The binder covered a largely nonpolar surface of a glutathione S-transferase-like protein from Sphingomonadaceae: the N-terminal segment, two neighboring helical stretches and the loop following the later one.

Target sequence: MIEAFRPVLYLKSTCPHCLKLRIFLLEAGLLERFDQRIFTQGDDAEAAIRADLAAHFDKVTFPAVQYEPGRFMKDSDAIIAHYAAVAGVDVEGLPIFAAYAQGVLPKYMETRRELTALKQDA

Starting antibody Fv: VH: EVQLVQSGAEVKKPGESLKISCKGSGYTFTSFFIGWVRQMPGKGLEWMGVINPRYDYIRYSPSFQGQVTISADKSISTAYLQWSSLKASDTAMYYCARIDTGARRKDYHNGMDVWGKGTTVTVSS VL: QSVLTQPPSASGTPGQRVTISCSGSSSNIEKLNIYWYQQLPGTAPKLFIYRDDKRPSGVPDRFSGSKSGTSASLAISGLRSEDEADYYCAASDFFLVDWVFGTGTKVTVL

A model of the two together, with the target as the first chain:
Amino acid sequence: MIEAFRPVLYLKSTCPHCLKLRIFLLEAGLLERFDQRIFTQGDDAEAAIRADLAAHFDKVTFPAVQYEPGRFMKDSDAIIAHYAAVAGVDVEGLPIFAAYAQGVLPKYMETRRELTALKQDA
Amino acid sequence: EVQLVQSGAEVKKPGESLKISCKGSGYTFTSFFIGWVRQMPGKGLEWMGVINPRYDYIRYSPSFQGQVTISADKSISTAYLQWSSLKASDTAMYYCARIDTGARRKDYHNGMDVWGKGTTVTVSS
Amino acid sequence: QSVLTQPPSASGTPGQRVTISCSGSSSNIEKLNIYWYQQLPGTAPKLFIYRDDKRPSGVPDRFSGSKSGTSASLAISGLRSEDEADYYCAASDFFLVDWVFGTGTKVTVL
């Protein structure tokens, strides 16, 4: 009846959306309920992690989660919404998550876009 | 004081509908799940399902999927268990229990830590 | 199907130690969180052990839980007449949305 399955996070260490998910899970007290597969670009774990996800997605992006045996989802906001509901977390009550997701992350992405535009104009 | 107050005993006939209630008090209702447990006369405890009242997330035991409806009205801190058409085999005691999932706490999940006193449902021809 | 099996009964005299087993049929119980509930006659169940071996406030320390391999146990040391009740183990997933109860054990104090 009960499946003894611990969900598996698939993470790229430098990914800002992966950090968003990790901050949510840590502040919500959920992070240790997951197994984590983390890689840094070019390390020994990268190829195996990408191969596992490529069996389930046409395009491999991070973060992703295996939430049930053989069942995967991706998109950091979808994963956060899913676990907020399943675990009974009030997302509005997470100030550190809000500071990153609504403050730091959008500003970082804006700066990245501005830098890209400046390089194209040069 | 944390309490779950369940609605009173019910005597019904087969085919009738029924909605029983479980009102939480003394705590923030939307911060905990409410689970439902059946106990038929002289028998053990059976898990029926759970609701997260904050997001209306509902999960049924496979044995009860399609047999009952679990719901909540968070504005009055109340969870419900509902039948559209009762059977004699629904005769049982029905407990609600608060579930401490441990979210945002160091000591994680304490499980079904507070129980209602139960609602007796008798279904007879 | 996963089932938590308990002996139907256990007994002891006052002062004795009684243990109640809880075993899974096809699931690795080691990977689940185990809870124990006491049900006195005519009353709602009460949480006695959570997360394998922890007691909530108000539960006497003569009640202890343990888990090893495919089996969990509740031990009652210094058995007293007020311990006569039904005892249920329960298991849950890591998010407490799926549960199963054990078959139950009636403890009799002789």
């Amino acid at each position: 009846m009960i499946e003894a399955f611990r969900p598996v996070l698939y993470l790229k260490s430098t990914c800002p959306h992966c950090l968003k998910l990790r901050i949510f899970l840590l502040e919500a007290g959920l992070l240790e309920r997951f197994d984590q597969r983390i890689f840094t670009q070019g390390d020994d774990a990268e190829a195996a992690i990408r191969a596992d996800l490529a069996a389930h997605f046409d395009k491999v992006t991070f973060p992703a989660v295996q939430y049930e045996p053989g069942r995967f989802m991706k998109d950091s906001d979808a994963i956060i919404a899913h676990y907020a509901a399943v675990a009974g977390v009030d997302v509005e009550g997470l100030p550190i998550f809000a500071a990153y997701a609504q403050g730091v992350l959008p500003k970082y992405m804006e700066t990245r876009r501005e830098l890209t535009a400046l390089k194209q104009d040069a | 004081e944390v309490q779950l107050v369940q609605s009173g005993a019910e005597v019904k006939k087969p085919g009738e509908s029924l909605k029983i209630s479980c009102k939480g008090s003394g705590y923030t209702f939307t911060s905990f799940f409410i689970g439902w447990v059946r106990q038929m006369p002289g028998k053990g405890l059976e898990w029926m399902g759970v609701i997260n009242p904050r997001y209306d997330y509902i999960r049924y035991s496979p044995s009860f999927q399609g047999q009952v409806t679990i719901s909540a009205d968070k504005s009055i801190s109340t969870a419900y268990l509902q039948w559209s058409s009762l059977k004699a085999s629904d005769t049982a005691m029905y407990y609600c229990a608060r579930i401490d999932t441990g979210a945002r706490r160091k000591d994680y999940h304490n499980g079904m830590d507070v129980w209602g006193k139960g609602t007796t449902v008798t279904v007879s021809s | 199907q996963s089932v938590l099996t308990q002996p139907p009964s256990a007994s002891g005299t006052p002062g004795q130690r009684v243990t109640i087993s809880c075993s899974g049929s096809s699931s690795n119980i080691e990977k689940l969180n185990i809870y124990w509930y006491q049900q006195l006659p005519g009353t709602a169940p009460k949480l006695f052990i959570y997360r394998d071996d922890k007691r909530p406030s108000g539960v006497p320390d003569r009640f202890s839980g343990s888990k090893s391999g495919t089996s969990a146990s509740l031990a009652i040391s210094g058995l007293r007449s007020e311990d006569e009740a039904d005892y249920y183990c329960a298991a849950s997933d890591f998010f407490l949305v799926d549960w199963v109860f054990g078959t139950g054990t009636k403890v009799t104090v002789l």

Numbering ran sequentially along each chain. All structures were modelled, and binding effects were predicted from those interfaces rather than measured.

## Mutant 1: light-chain N28->D

Introducing light-chain N28->D lowered predicted binding. In CDR-L1, N28 had only grazed target A4. The mutant gave no reliable pose, so the effect of the added charge could not be traced, and the parent sequence stayed.

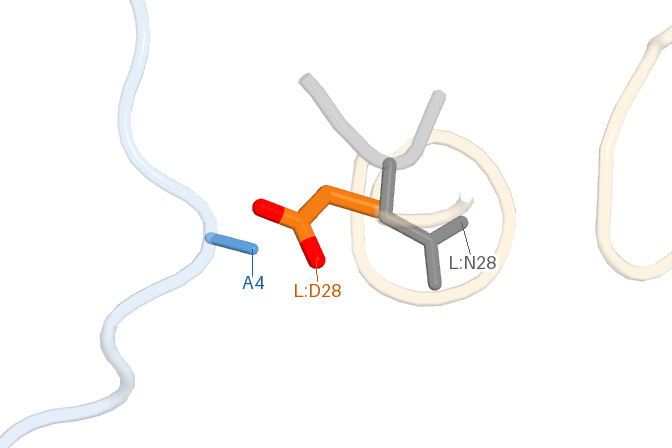
Light-chain N28->D near target A4, with the old side chain gray, the new one orange and target residues blue. Throughout, dashed lines are the polar contacts of just the one model drawn; the discussion ignores those that don't recur across predictions.

## Mutant 2: heavy-chain A103->P

When heavy-chain A103->P was made, predicted binding went up. This CDR-H3 alanine had brushed target A28, R33 and A87 through V89, whereas proline packed against V89. Heavy-chain R59 gained a salt bridge to target E68, although heavy-chain T101 lost its backbone hydrogen bond to target R33. Proline restricts the backbone and may have steadied the loop. This mutant became the parent sequence.

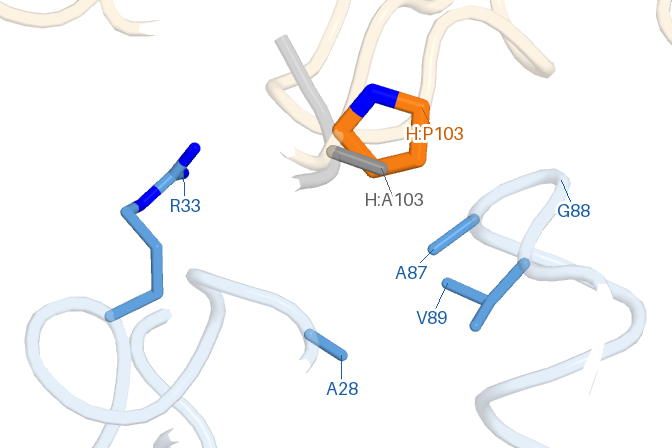
Heavy-chain A103->P with target A28, R33, A87, G88 and V89.

## Mutant 3: heavy-chain P103->V

Where heavy-chain P103->V was made, predicted affinity fell sharply. Valine kept the packing on target V89 and added A87, and the heavy-chain T101 bond to target R33 returned. These gains did not explain the drop. Proline was retained.

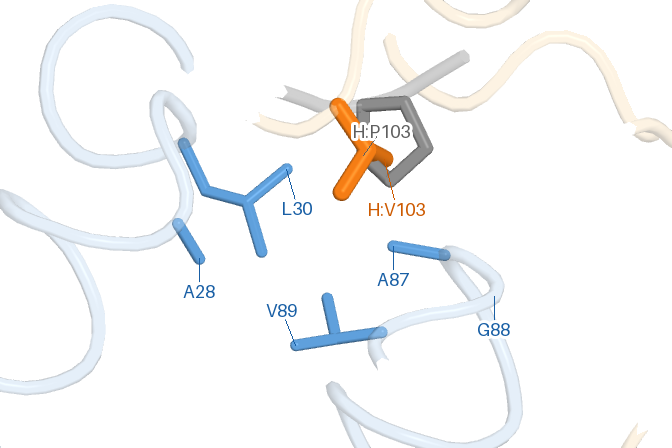
Heavy-chain P103->V with target A28, L30, A87, G88 and V89.

## Mutant 4: heavy-chain Y108->F

With the parent sequence as the baseline, heavy-chain Y108->F kept predicted affinity about level. This CDR-H3 tyrosine had no consistent target contact in the parent sequence, and phenylalanine only skimmed target R33. The hydroxyl seemed dispensable at this stage, but the replacement was not adopted.

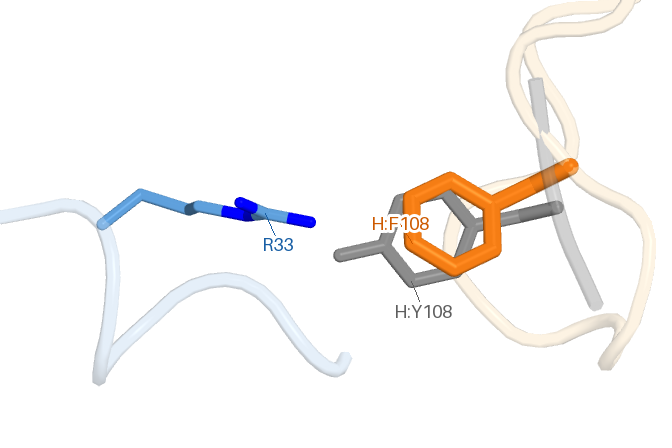
Heavy-chain Y108->F beside target R33.

## Mutant 5: light-chain D98->T

Introducing light-chain D98->T raised predicted binding substantially. Both residues at this CDR-L3 position packed against target I2, but threonine offers a methyl group and no charge, probably a better match for isoleucine. Light-chain A91 and D93 gained packing on target I2 and A4 respectively, while light-chain F95 released target V86 and A87. The replacement joined the parent sequence.

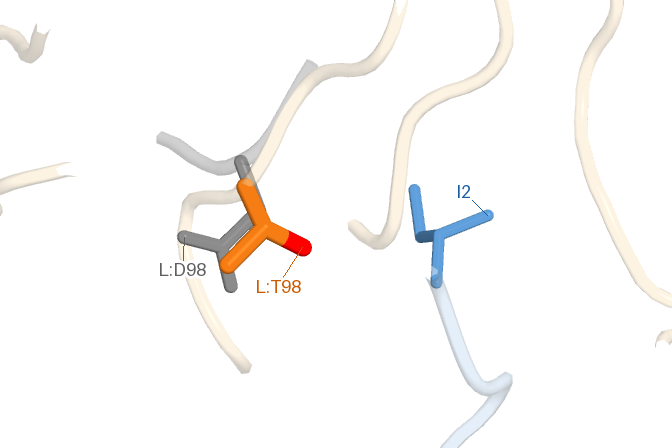
Light-chain D98->T against target I2.

## Mutant 6: heavy-chain R104->N + light-chain T98->Y

When heavy-chain R104->N + light-chain T98->Y was made, predicted binding went down steeply. In CDR-H3, R104 had hydrogen-bonded to the backbone of target E27 and packed on A28 and L94. The shorter asparagine held only A28, through packing and a backbone hydrogen bond. Light-chain Y98 left target I2 and scarcely reached E3. Either replacement could have contributed, and neither was kept.

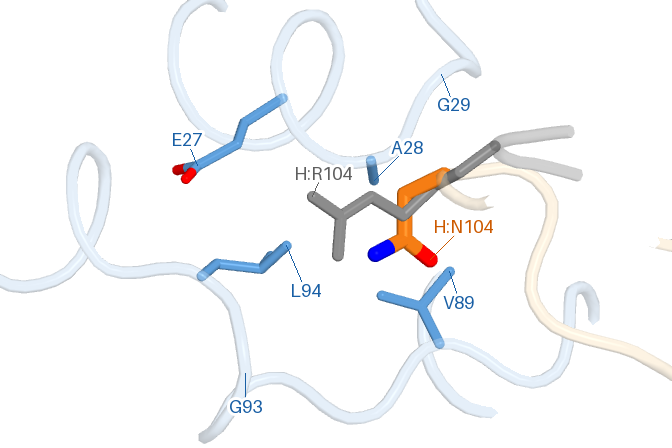
Heavy-chain R104->N with target E27, A28, G93 and L94.

## Mutant 7: heavy-chain Y55->L

Where heavy-chain Y55->L was made, computed affinity slipped. This CDR-H2 tyrosine had packed on target A84 and A85 while hydrogen-bonding to the backbone of V89 and V91. Leucine preserved the packing but has no hydroxyl to bond with the loop, which likely accounted for the decline. Tyrosine stayed.

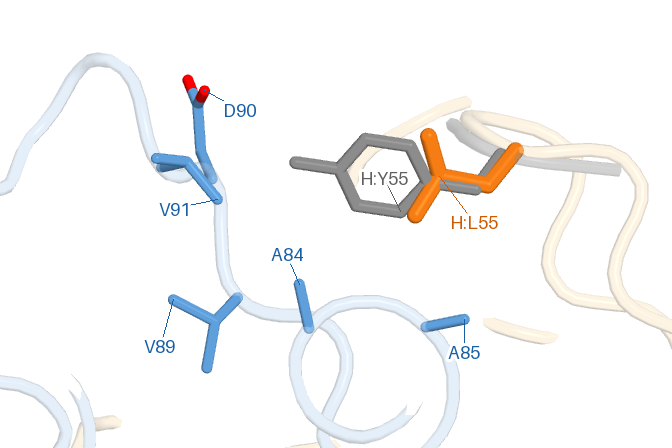
Heavy-chain Y55->L with target A84, A85, V89 and V91.

## Mutant 8: heavy-chain T101->K + G102->N

Relative to the parent sequence, heavy-chain T101->K + G102->N raised predicted affinity. In CDR-H3, T101 had lightly touched target A87 and G88, and G102 had no lasting contact. K101 hydrogen-bonded to the backbone of target V86, and N102 made a backbone-to-backbone bond with target A87. Helix ends often expose carbonyls, so this site plausibly welcomed donors. Both replacements were carried forward, their separate contributions unknown.

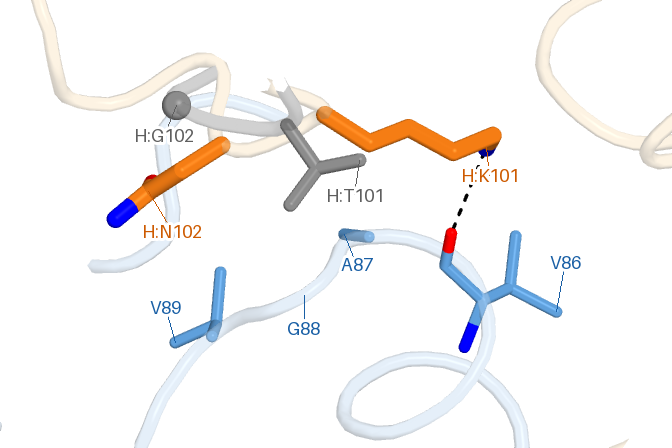
Heavy-chain T101->K + G102->N with target V86, A87, G88 and V89.

## Mutant 9: heavy-chain Y55->W + Y57->F

Introducing heavy-chain Y55->W + Y57->F lowered predicted binding. W55 still packed on target A84 and A85, and F57, like the tyrosine before it, on A85 and V86. The bonds to target V89 and V91 disappeared, as with leucine, suggesting the same cause, though F57 was never tested alone. The pair was dropped.

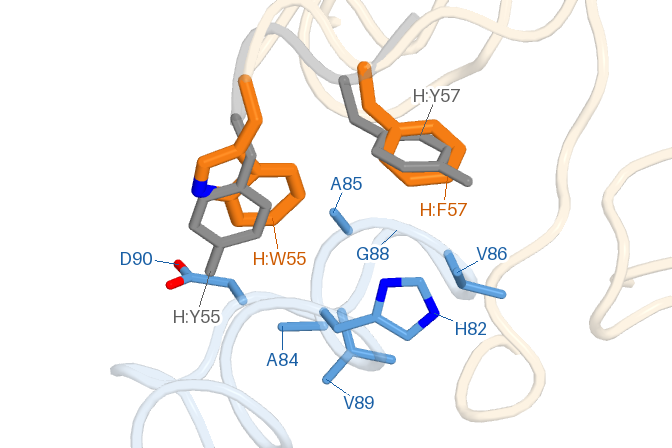
Heavy-chain Y55->W + Y57->F with target A84, A85, V86 and V89.

## Mutant 10: light-chain D93->E

When light-chain D93->E was made, predicted binding stayed roughly put. Glutamate preserved this CDR-L3 residue's packing on target A4 and hydrogen bond to the F5 backbone, and its extra length added packing on I2 and F5. Light-chain S2 and T98 lost their packing on target I2, perhaps offsetting the gain. D93 remained.

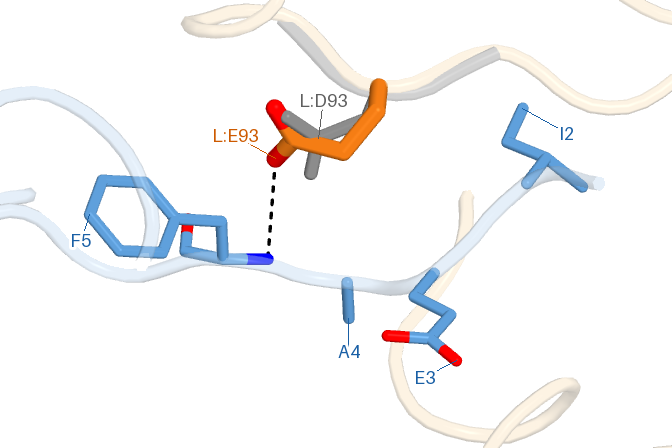
Light-chain D93->E with target I2, E3, A4 and F5.

## Mutant 11: heavy-chain F33->G + Y55->W

Where heavy-chain F33->G + Y55->W was made, predicted affinity dropped markedly. In CDR-H1, F33 had rested on target V86 and G88, and glycine made no steady contact. W55 extended its packing to target G88 and V89 but again lacked tyrosine's hydrogen bonds. Losing the F33 ring may have compounded that deficit. The parent sequence stood.

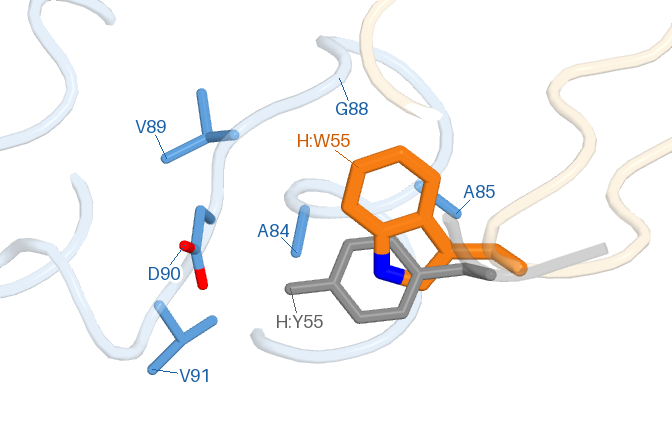
Heavy-chain Y55->W with target A84, A85, G88, V89 and V91.

## Mutant 12: heavy-chain Y55->E + R104->Y

Against the parent sequence, heavy-chain Y55->E + R104->Y greatly lowered predicted affinity. E55 retained only packing on target A85, setting a charge against a nonpolar patch. Y104 packed on target E27 and L94 but lost A28 and the hydrogen bond to the E27 backbone. The two effects could not be separated, and both replacements were discarded.

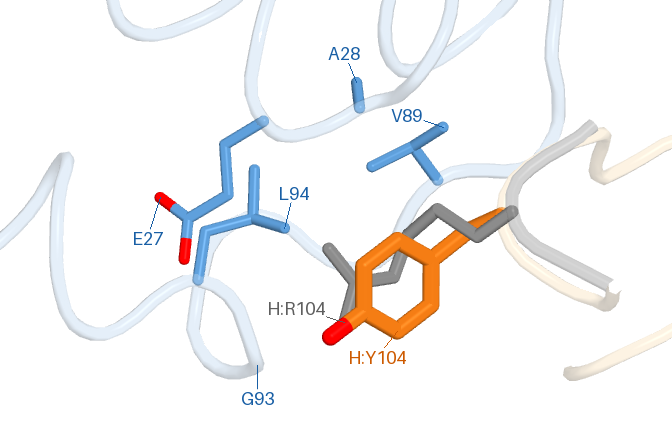
Heavy-chain R104->Y with target E27, A28 and L94.

## Mutant 13: light-chain T98->Y

Introducing light-chain T98->Y alone lowered predicted binding. Tyrosine packed on target I2, as threonine had, but light-chain A91 lost its contact there, just as in mutant 6. The ring may have been too bulky for the cluster around that isoleucine. Heavy-chain N102 also lost its bond to target A87. Threonine was kept.

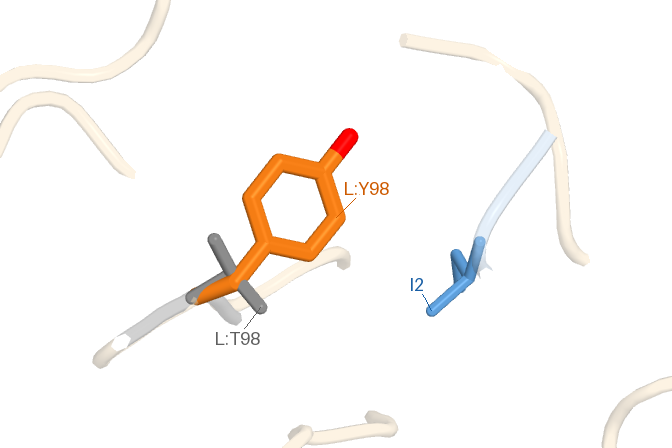
Light-chain T98->Y against target I2.

## Mutant 14: light-chain K31->D

When light-chain K31->D was made, predicted binding held about steady. Both residues at this CDR-L1 position merely brushed target A4, so the charge reversal apparently lay too far toward the rim to matter. The parent sequence was unchanged.

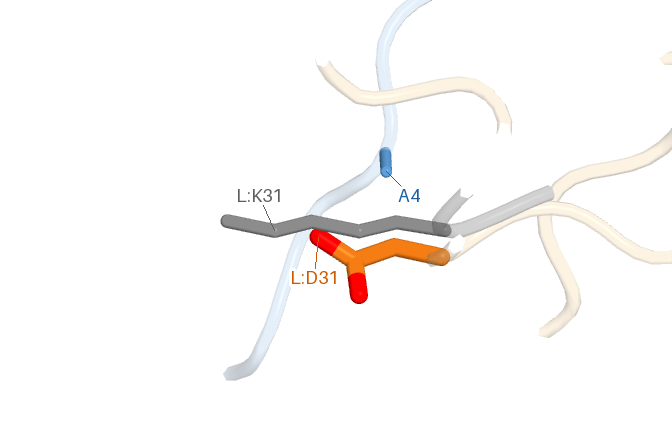
Light-chain K31->D near target A4.

## Mutant 15: heavy-chain P103->I

Where heavy-chain P103->I was made, predicted affinity was roughly preserved. Proline by then packed on target L30, whereas isoleucine lay against G29 and R33. Heavy-chain K101 gained packing on target A87, while heavy-chain N102 lost its bond there. The contacts did not explain why isoleucine was tolerated when the similarly branched valine, in an earlier parent sequence, was not. Proline stayed.

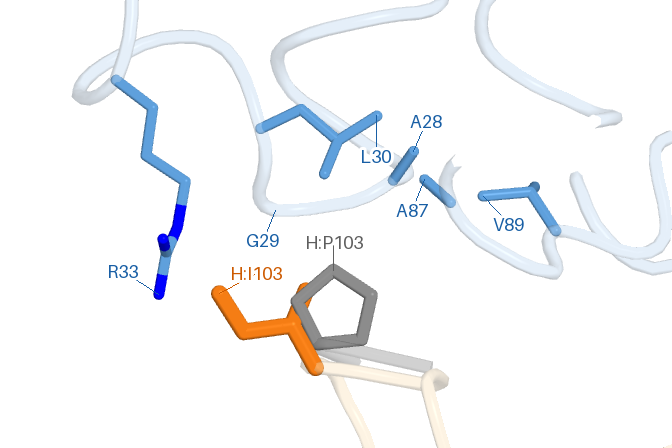
Heavy-chain P103->I with target G29, L30, R33 and V89.

## The resulting design

The best design was mutant 8, carrying heavy-chain T101->K + G102->N + A103->P and light-chain D98->T. Its predicted binding was far better than at the start, and its interface was modelled with confidence.

Final sequence: VH: EVQLVQSGAEVKKPGESLKISCKGSGYTFTSFFIGWVRQMPGKGLEWMGVINPRYDYIRYSPSFQGQVTISADKSISTAYLQWSSLKASDTAMYYCARIDKNPRRKDYHNGMDVWGKGTTVTVSS VL: QSVLTQPPSASGTPGQRVTISCSGSSSNIEKLNIYWYQQLPGTAPKLFIYRDDKRPSGVPDRFSGSKSGTSASLAISGLRSEDEADYYCAASDFFLVTWVFGTGTKVTVL

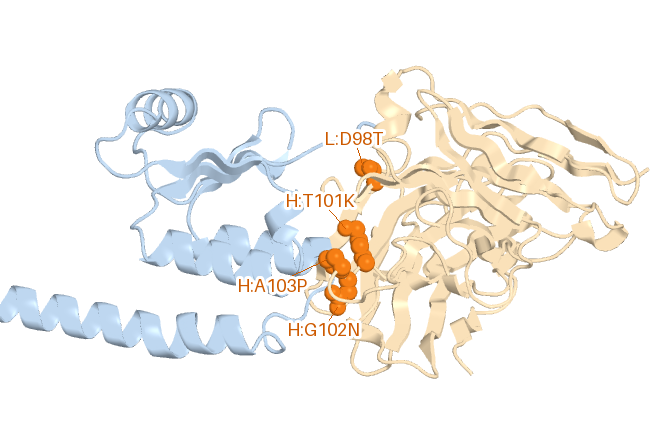
The final complex, with the target pale blue, the binder pale orange and side chains differing from the start as orange spheres.

## What the predictions favored

Along target A84 through V91, the predictions favored nonpolar packing combined with hydrogen bonds to the backbone. Tyrosine at heavy-chain 55 supplied both, flanked by aromatic F33 and Y57. Heavy-chain K101 and N102 were favored as a pair at the helix end, followed by proline at 103, where isoleucine was comparable. Heavy-chain R104 had the reach to bridge target E27, A28 and L94, although it was never replaced alone.

At target I2, the preference was for a small, uncharged side chain at light-chain 98. Light-chain F95 against target P7, L30, R33, F34 and Y83, and salt bridges from heavy-chain R54 and R59 to target D90 and E68, also supported the modelled interface but went untested. Light-chain 31 and 93 and heavy-chain 108 tolerated the replacements tried.

The predictions argued against aspartate at light-chain 28 (without a reliable pose), aspartate or tyrosine at light-chain 98, valine at heavy-chain 103, combinations removing heavy-chain F33 or R104, and any loss of the heavy-chain Y55 hydrogen bonds.